# Side-chain swaps in a nanobody against a PepSY domain protein

The target is a PepSY domain-containing protein from Neisseria gonorrhoeae.

Target sequence: KTIKKQKKTPRPTPKKAAWARVGGKITDIDLEHDDGRPHYDVEIVKNGQEYKVVVDARTGRVISSRRDD

Starting nanobody, numbered sequentially along the chain: EVQLVESGGGLVQAGDSLRLSCTASGRLFDTYPIAWFRQAPGKEREFVSVILWGEGTTDYADSVRGRFSISADSAKNTVYLQMNSLKPEDTAVYYCAVADIDNINDPSDEDAYDHWGQGTQVTVSS

Backbone model:
């Protein structure tokens, strides 16, 4: 009887989303809960510049990206 | 568990084009970067290009940007590297490699990849 059809529901992949937006080298990633909307803060270095990419933890969509410093 | 086989290398003249193929055995997931690296005699292996399987986002080393193009054919489980305007400096053994982006931080770092093909030789004569 039992059919083995374990189909993993697509999961948010903050590294994939951040890399697709900015690229480069991910140097840090934190999951934040404090504002009532869980999100990942992904830090990236590309061409000597630092970026912060914020990814919605539920949808996997990039909420924002900005250059730091 | 994923195995990669490169093909399409050869001897060409400067200015020619050549297309390399990297065919995977096993399933590729949309979190998988598949990258090309190359190693010229006496030099360190260097990043050439990467594509995220399924999603299709690409990146290139500066030395090949605008000349090389990476693409994927999901029906054939294959990644291609189209190399145009070839130069003698492009002479190298070309390798493909795969990782899972959730396990790595830098898709351009060869140490991030743990599954590699055996390589295909590209020689560009002037």
């Amino acid at each position: 009887k039992t059919i083995k059809k374990q189909k993993k529901t697509p999961r948010p992949t903050p590294k994939k989303a951040a890399w697709a937006r900015v690229g480069g080298k991910i140097t840090d990633i934190d999951l934040e809960h404090d504002d009532g909307r869980p999100h990942y803060d992904v830090e990236i270095v590309k061409n000597g510049q630092e970026y912060k990419v914020v990814v919605d933890a539920r949808t996997g969509r990039v909420i924002s990206s900005r250059r730091d410093d | 568990e994923v195995q990669l086989v490169e093909s399409g290398g050869g001897l060409v003249q400067a200015g020619d084009s050549l297309r390399l193929s990297c065919t995977a055995s096993g399933r590729l997931f949309d979190t998988y970067p598949i990258a090309w690296f190359r190693q010229a005699p006496g030099k360190e292996r260097e990043f050439v290009s990467v594509i995220l399987w399924g999603e299709g986002t690409t990146d290139y080393a500066d030395s090949v940007r605008g000349r090389f193009s990476i693409s994927a054919d999901s029906a054939k489980n294959t990644v291609y590297l189209q190399m145009n305007s070839l130069k003698p400096e492009d002479t190298a053994v070309y390798y493909c490699a795969v990782a899972d982006i959730d396990n790595i931080n830098d898709p351009s770092d060869e140490d991030a990849y743990d599954h590699w093909g055996q390589g295909t030789q590209v020689t560009v004569s002037s």

All structures and binding changes here come from computer predictions, with nothing measured at the bench.

## N105W

What happens when tryptophan replaces an asparagine in the binder's CDR3?

Prediction: A large loss. In the baseline, the best design so far, N105 hydrogen bonds to target K15 and lies against target I26, pairing with it backbone to backbone. The variant has no reliable docked structure. A bulky ring probably cannot reproduce this close polar fit.

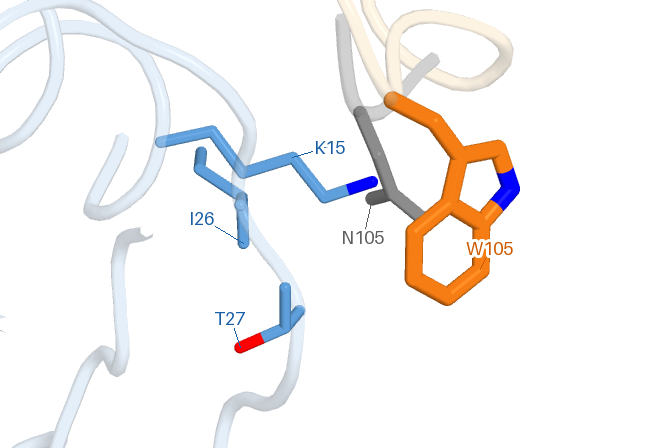
N105W laid onto the earlier pose near K15, I26 and T27, with the old side chain gray, the new one orange and target residues blue. These views use one predicted model apiece and draw its polar contacts as dashes; the text goes by what most predictions agree on, which may be fewer bonds.

## E55Y

Does tyrosine suit this CDR2 position?

Prediction: The variant scores below the baseline. E55 rests against target K16, whereas with Y55 the binder's placement is uncertain. Losing a negative charge beside a lysine may contribute.

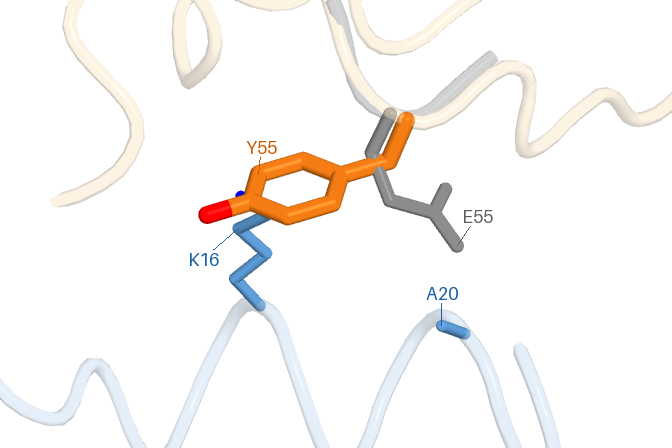
E55Y laid onto the earlier pose, with target K16 and A20.

## P33L

How does leucine compare with proline in CDR1?

Prediction: Leucine comes out ahead. P33 makes no lasting contact, but L33 reaches target W19, joining binder V50, L52 and I101 around it. Extra hydrophobic cover for the tryptophan ring is a plausible cause. Binder framework residue R65 also gains a hydrogen bond to target N47. P33L enters the baseline.

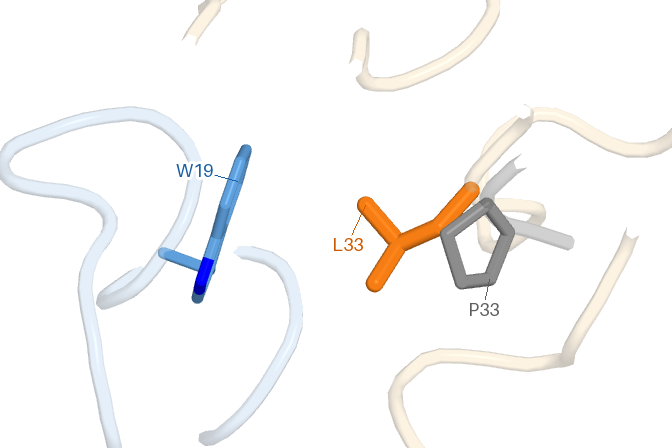
P33L with target W19.

## D106Y

Can tyrosine stand in for this CDR3 aspartate?

Prediction: The calculation strongly disfavors it. D106 sits against target K25, and the variant cannot be placed with confidence. The swap removes a negative charge next to a positive one and adds bulk, either of which could matter.

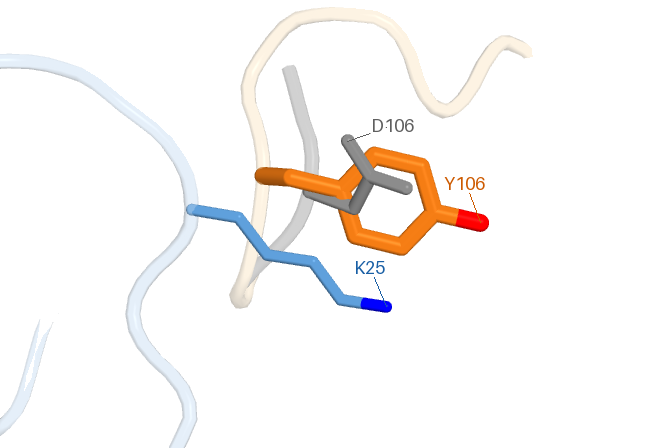
D106Y with target K25.

## F29S

What if a CDR1 phenylalanine shrinks to serine?

Prediction: The swap is tolerated, scoring about level with the baseline. Neither side chain touches the target consistently, which fits the lack of effect. The baseline keeps F29.

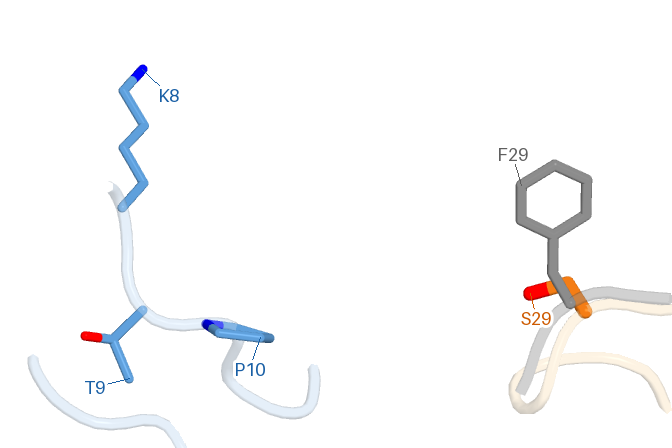
F29S with target K8, T9 and P10.

## Y32N

And if a nearby tyrosine becomes asparagine?

Prediction: This is a gain. Neither residue holds a steady contact with the target, so the effect is probably indirect. The backbone of binder D102 gains a hydrogen bond to target K15, while binder T31 loses contact with target K16. These shifts do not clearly explain the result. Y32N joins P33L in the baseline.

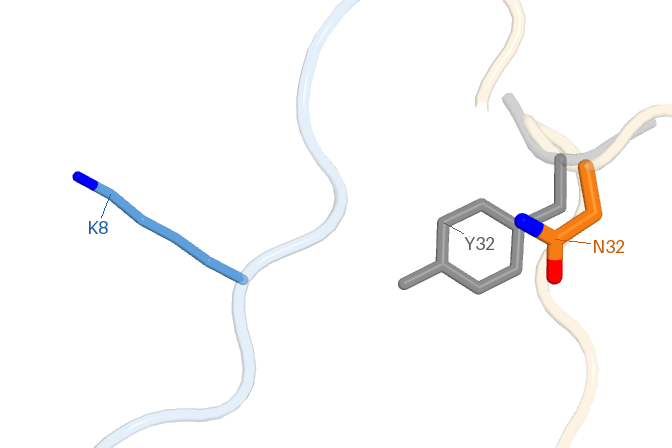
Y32N with target K8.

## T58A

How does alanine fare in place of this CDR2 threonine?

Prediction: It comes out behind. The backbone of T58 hydrogen bonds to target K46, but A58 only grazes that lysine, and binder D59 loses its contact with it too. Alanine has the same backbone atoms, so threonine may help by holding them in position.

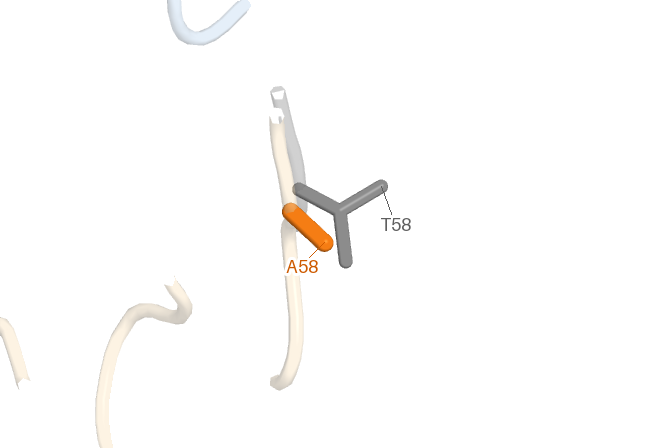
T58A, with no target residue close enough to draw.

## T58Q

What about glutamine, a longer polar side chain, at the same spot?

Prediction: The variant scores below the baseline. Q58 merely brushes target W19 and K46, and both the backbone hydrogen bond and binder D59's contact with K46 disappear again. Polarity alone seems insufficient, and threonine's short, branched shape may be what counts.

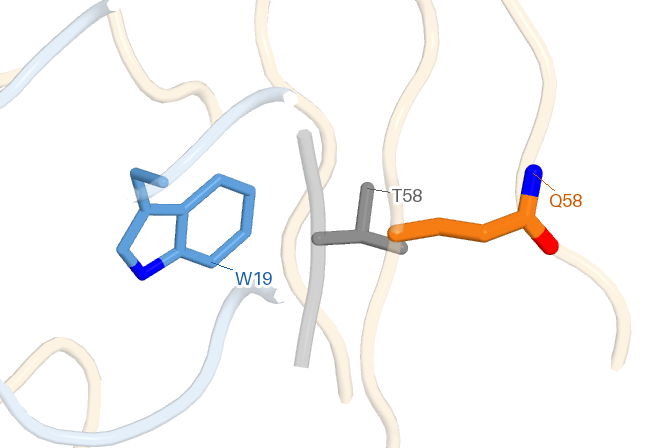
T58Q with target W19.

## D102L

Can leucine replace another CDR3 aspartate?

Prediction: The swap is damaging. D102 nestles against target T13 and hydrogen bonds to it, while its backbone bonds to target K15. L102 keeps only the backbone bond. Leucine is similar in shape but has no polar tip, which likely costs it the hold on T13.

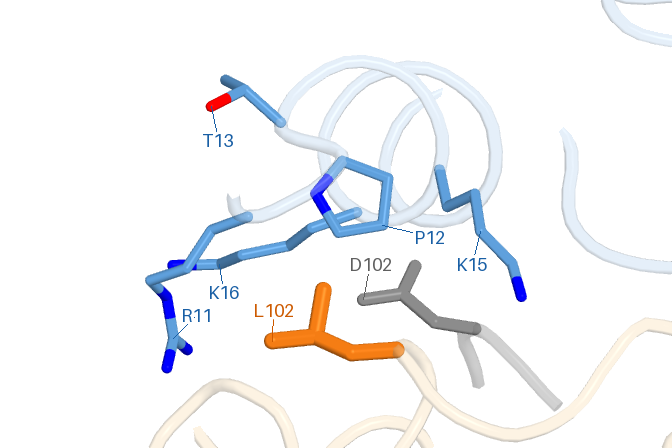
D102L with target R11, P12, T13, K15 and K16.

## N103W

What does tryptophan do one position along?

Prediction: It brings a loss. N103 hardly touches target K15, and W103 instead lies against target K5. Meanwhile the binder gives up D59's contact with target K46, D102's backbone bond to target K15 and the salt bridge D106 now makes with target K25. The new contact apparently cannot pay for those.

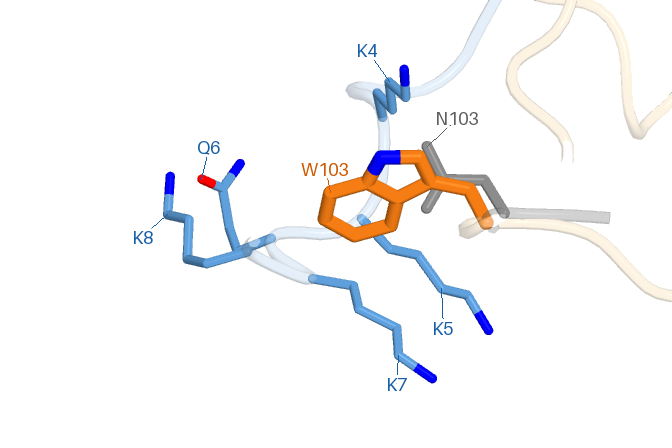
N103W with target K4, K5, Q6, K7 and K8, the old binder laid onto the new pose.

## L33G

What if the leucine in CDR1 becomes glycine?

Prediction: The variant falls far behind. L33 leans on target W19, and with G33 no dependable complex emerges. Glycine removes the hydrophobic cover and may also loosen the loop, which could explain why even proline supported an interface here.

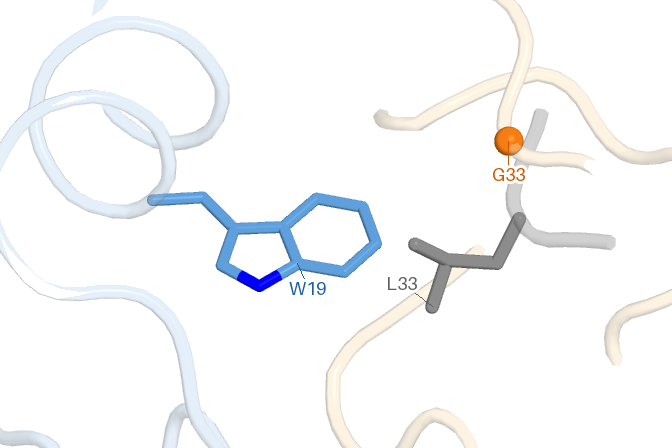
L33G with target W19.

## D106A

How does a small, neutral residue do at 106?

Prediction: The loss is large. A106 still touches target K25 but cannot form the salt bridge, and binder T58 and D59 both let go of target K46. Since small alanine and bulky tyrosine both fare badly, the missing charge is the likeliest shared cause.

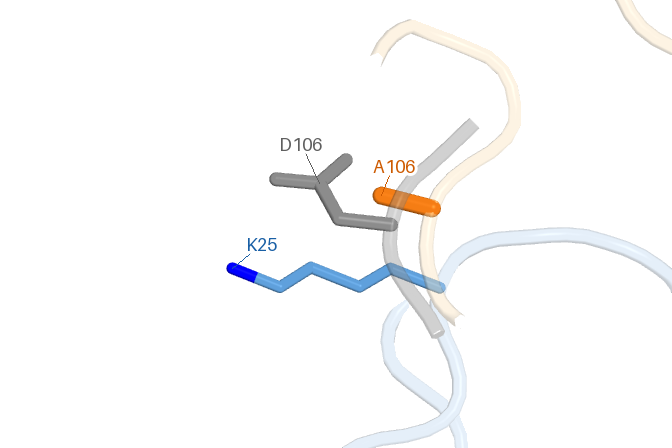
D106A with target K25.

## I101M

Is methionine interchangeable with this CDR3 isoleucine?

Prediction: Methionine is disfavored. It touches the same target residues, K15, K16 and W19, yet binder T58 and D59 lose target K46, and binder D106 loses its salt bridge to target K25. The stiffer, branched isoleucine may seat the binder more precisely.

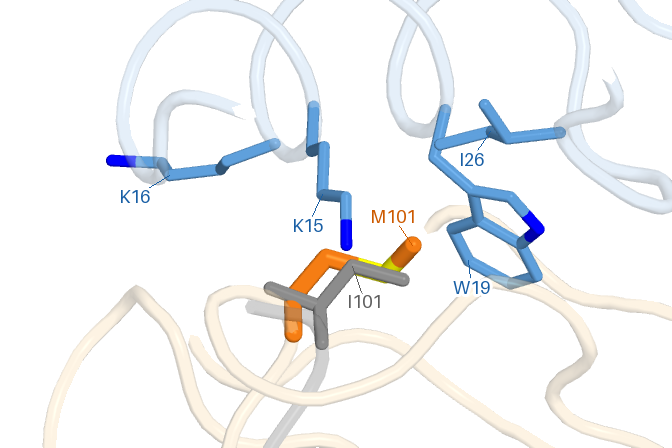
I101M with target K15, K16, W19 and I26.

## N103Q

What if this asparagine grows by a single carbon?

Prediction: The variant scores below the baseline. Both residues only skim target K15, so their own contacts offer no explanation. Binder T58 and D59 lose target K46, and binder D102 loses its hydrogen bond to target T13. As with tryptophan, a larger residue may disturb how CDR3 sits.

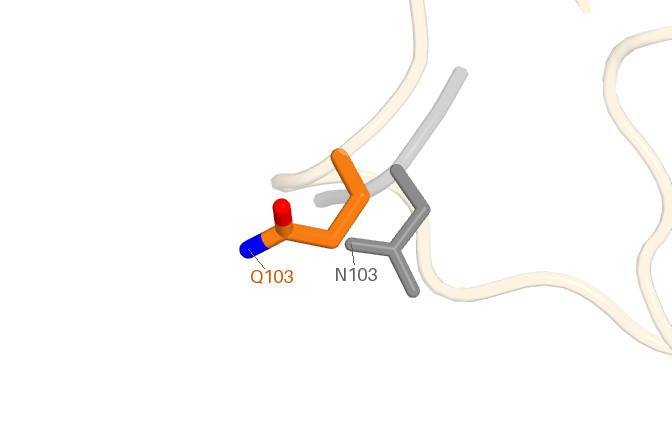
N103Q, with no target residue close enough to draw.

## G54S

What comes of giving this CDR2 glycine a small side chain?

Prediction: Serine comes out behind. G54 has no regular target contact, and S54 adds only a faint one with target K16. Binder D30 stops packing on K16, D59 leaves target K46, and D102 loses its hydrogen bond to target T13. The loop may need a backbone shape that glycine adopts more easily.

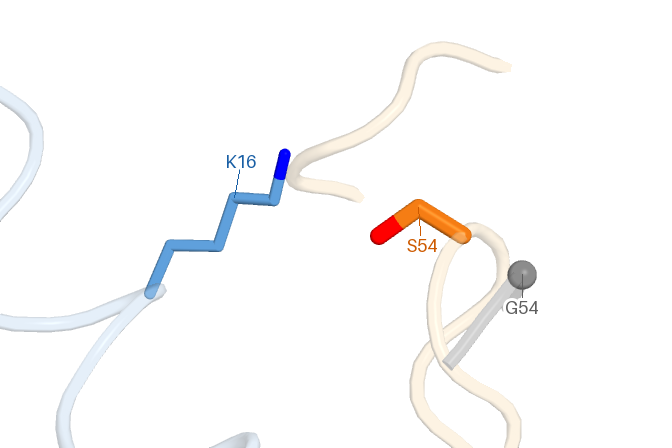
G54S with target K16.

## N105I

How does isoleucine, more compact than tryptophan, fare at 105?

Prediction: It is strongly disfavored. Asparagine's bonds to target K15 and I26 give way to an uncertain placement of the whole binder. With hydrophobic residues of quite different sizes both scoring poorly, the polar amide looks important.

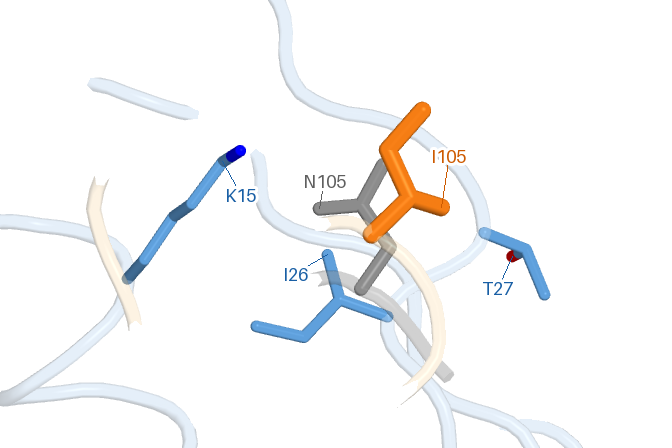
N105I with target K15, I26 and T27.

## T57L

What does leucine do in place of another CDR2 threonine?

Prediction: It causes a large loss. T57 fits against target W19 and A20 and hydrogen bonds to the backbone of A20. L57 retains only the packing on A20. Binder E55 also loses A20, and binder T58 and D59 lose target K46. This spot on the helix seems to need a small side chain with a hydroxyl.

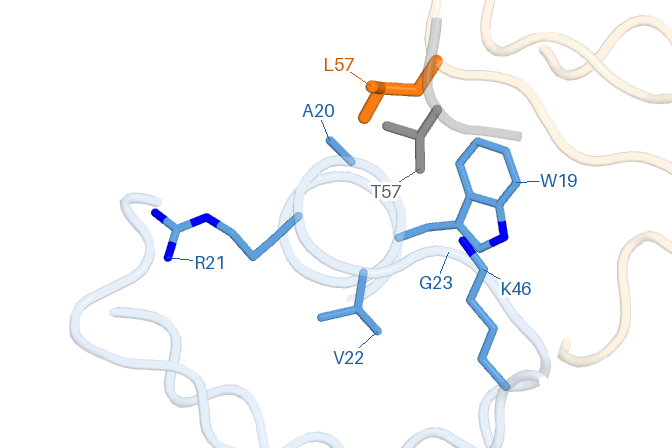
T57L with target W19, A20, R21, V22, G23 and K46.

## D59Y

How does tyrosine compare with aspartate at this CDR2 position?

Prediction: The swap is advantageous. D59 touches only target K46 in the baseline, whereas Y59 spreads across target W19, G23, G24 and K46. Glycines leave the backbone exposed, which probably suits a flat ring. Binder P107 loses contact with W19, but the variant still comes out ahead and becomes the baseline.

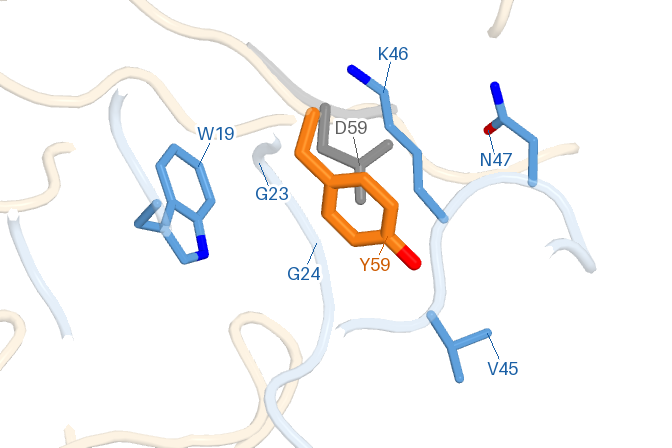
D59Y with target W19, G23, G24, V45, K46 and N47.

## The resulting design

The best design carries Y32N, P33L and D59Y. It scores far above the starting nanobody in the prediction, and its interface is modelled with confidence.

Final sequence: EVQLVESGGGLVQAGDSLRLSCTASGRLFDTNLIAWFRQAPGKEREFVSVILWGEGTTYYADSVRGRFSISADSAKNTVYLQMNSLKPEDTAVYYCAVADIDNINDPSDEDAYDHWGQGTQVTVSS

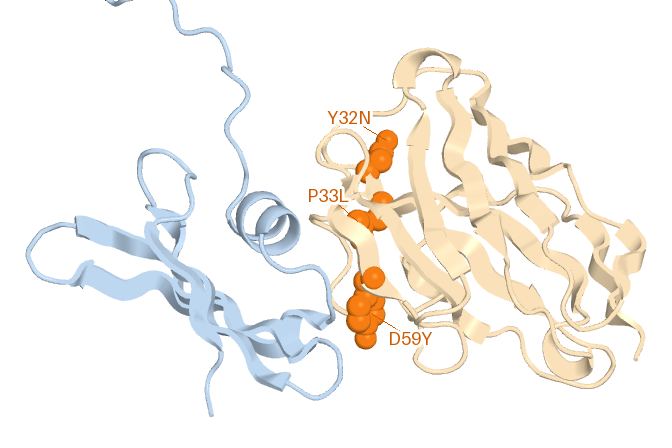
The final complex, with the target pale blue, the binder pale orange and the side chains that differ from the start as orange spheres.

## What this target wants from a binder

The predictions favor hydrophobic cover around target W19, supplied by binder L33, V50, L52, Y59 and I101. Leucine is preferred over proline or glycine at 33, and isoleucine over methionine at 101. At 59, an aromatic ring that extends over target G23 and G24 does better than aspartate.

Around that core, they favor specific polar partners. Binder T57 bonds to the backbone of target A20, D102 to target T13, and N105 to target K15 and the backbone of I26. Acidic residues meet the target's lysines, with binder D106 bridging to K25 and D30 to K16, though D30 is never swapped.

The calculation disfavors hydrophobic or aromatic replacements at binder positions 55, 57, 102, 105 and 106, most strongly at 57, 105 and 106. It also prefers to keep G54, T58 and N103 and to have asparagine at 32, so residues with little direct contact can still matter. Several losing swaps create a new contact while shedding established ones, often at target K46, so each change is best judged across the whole interface.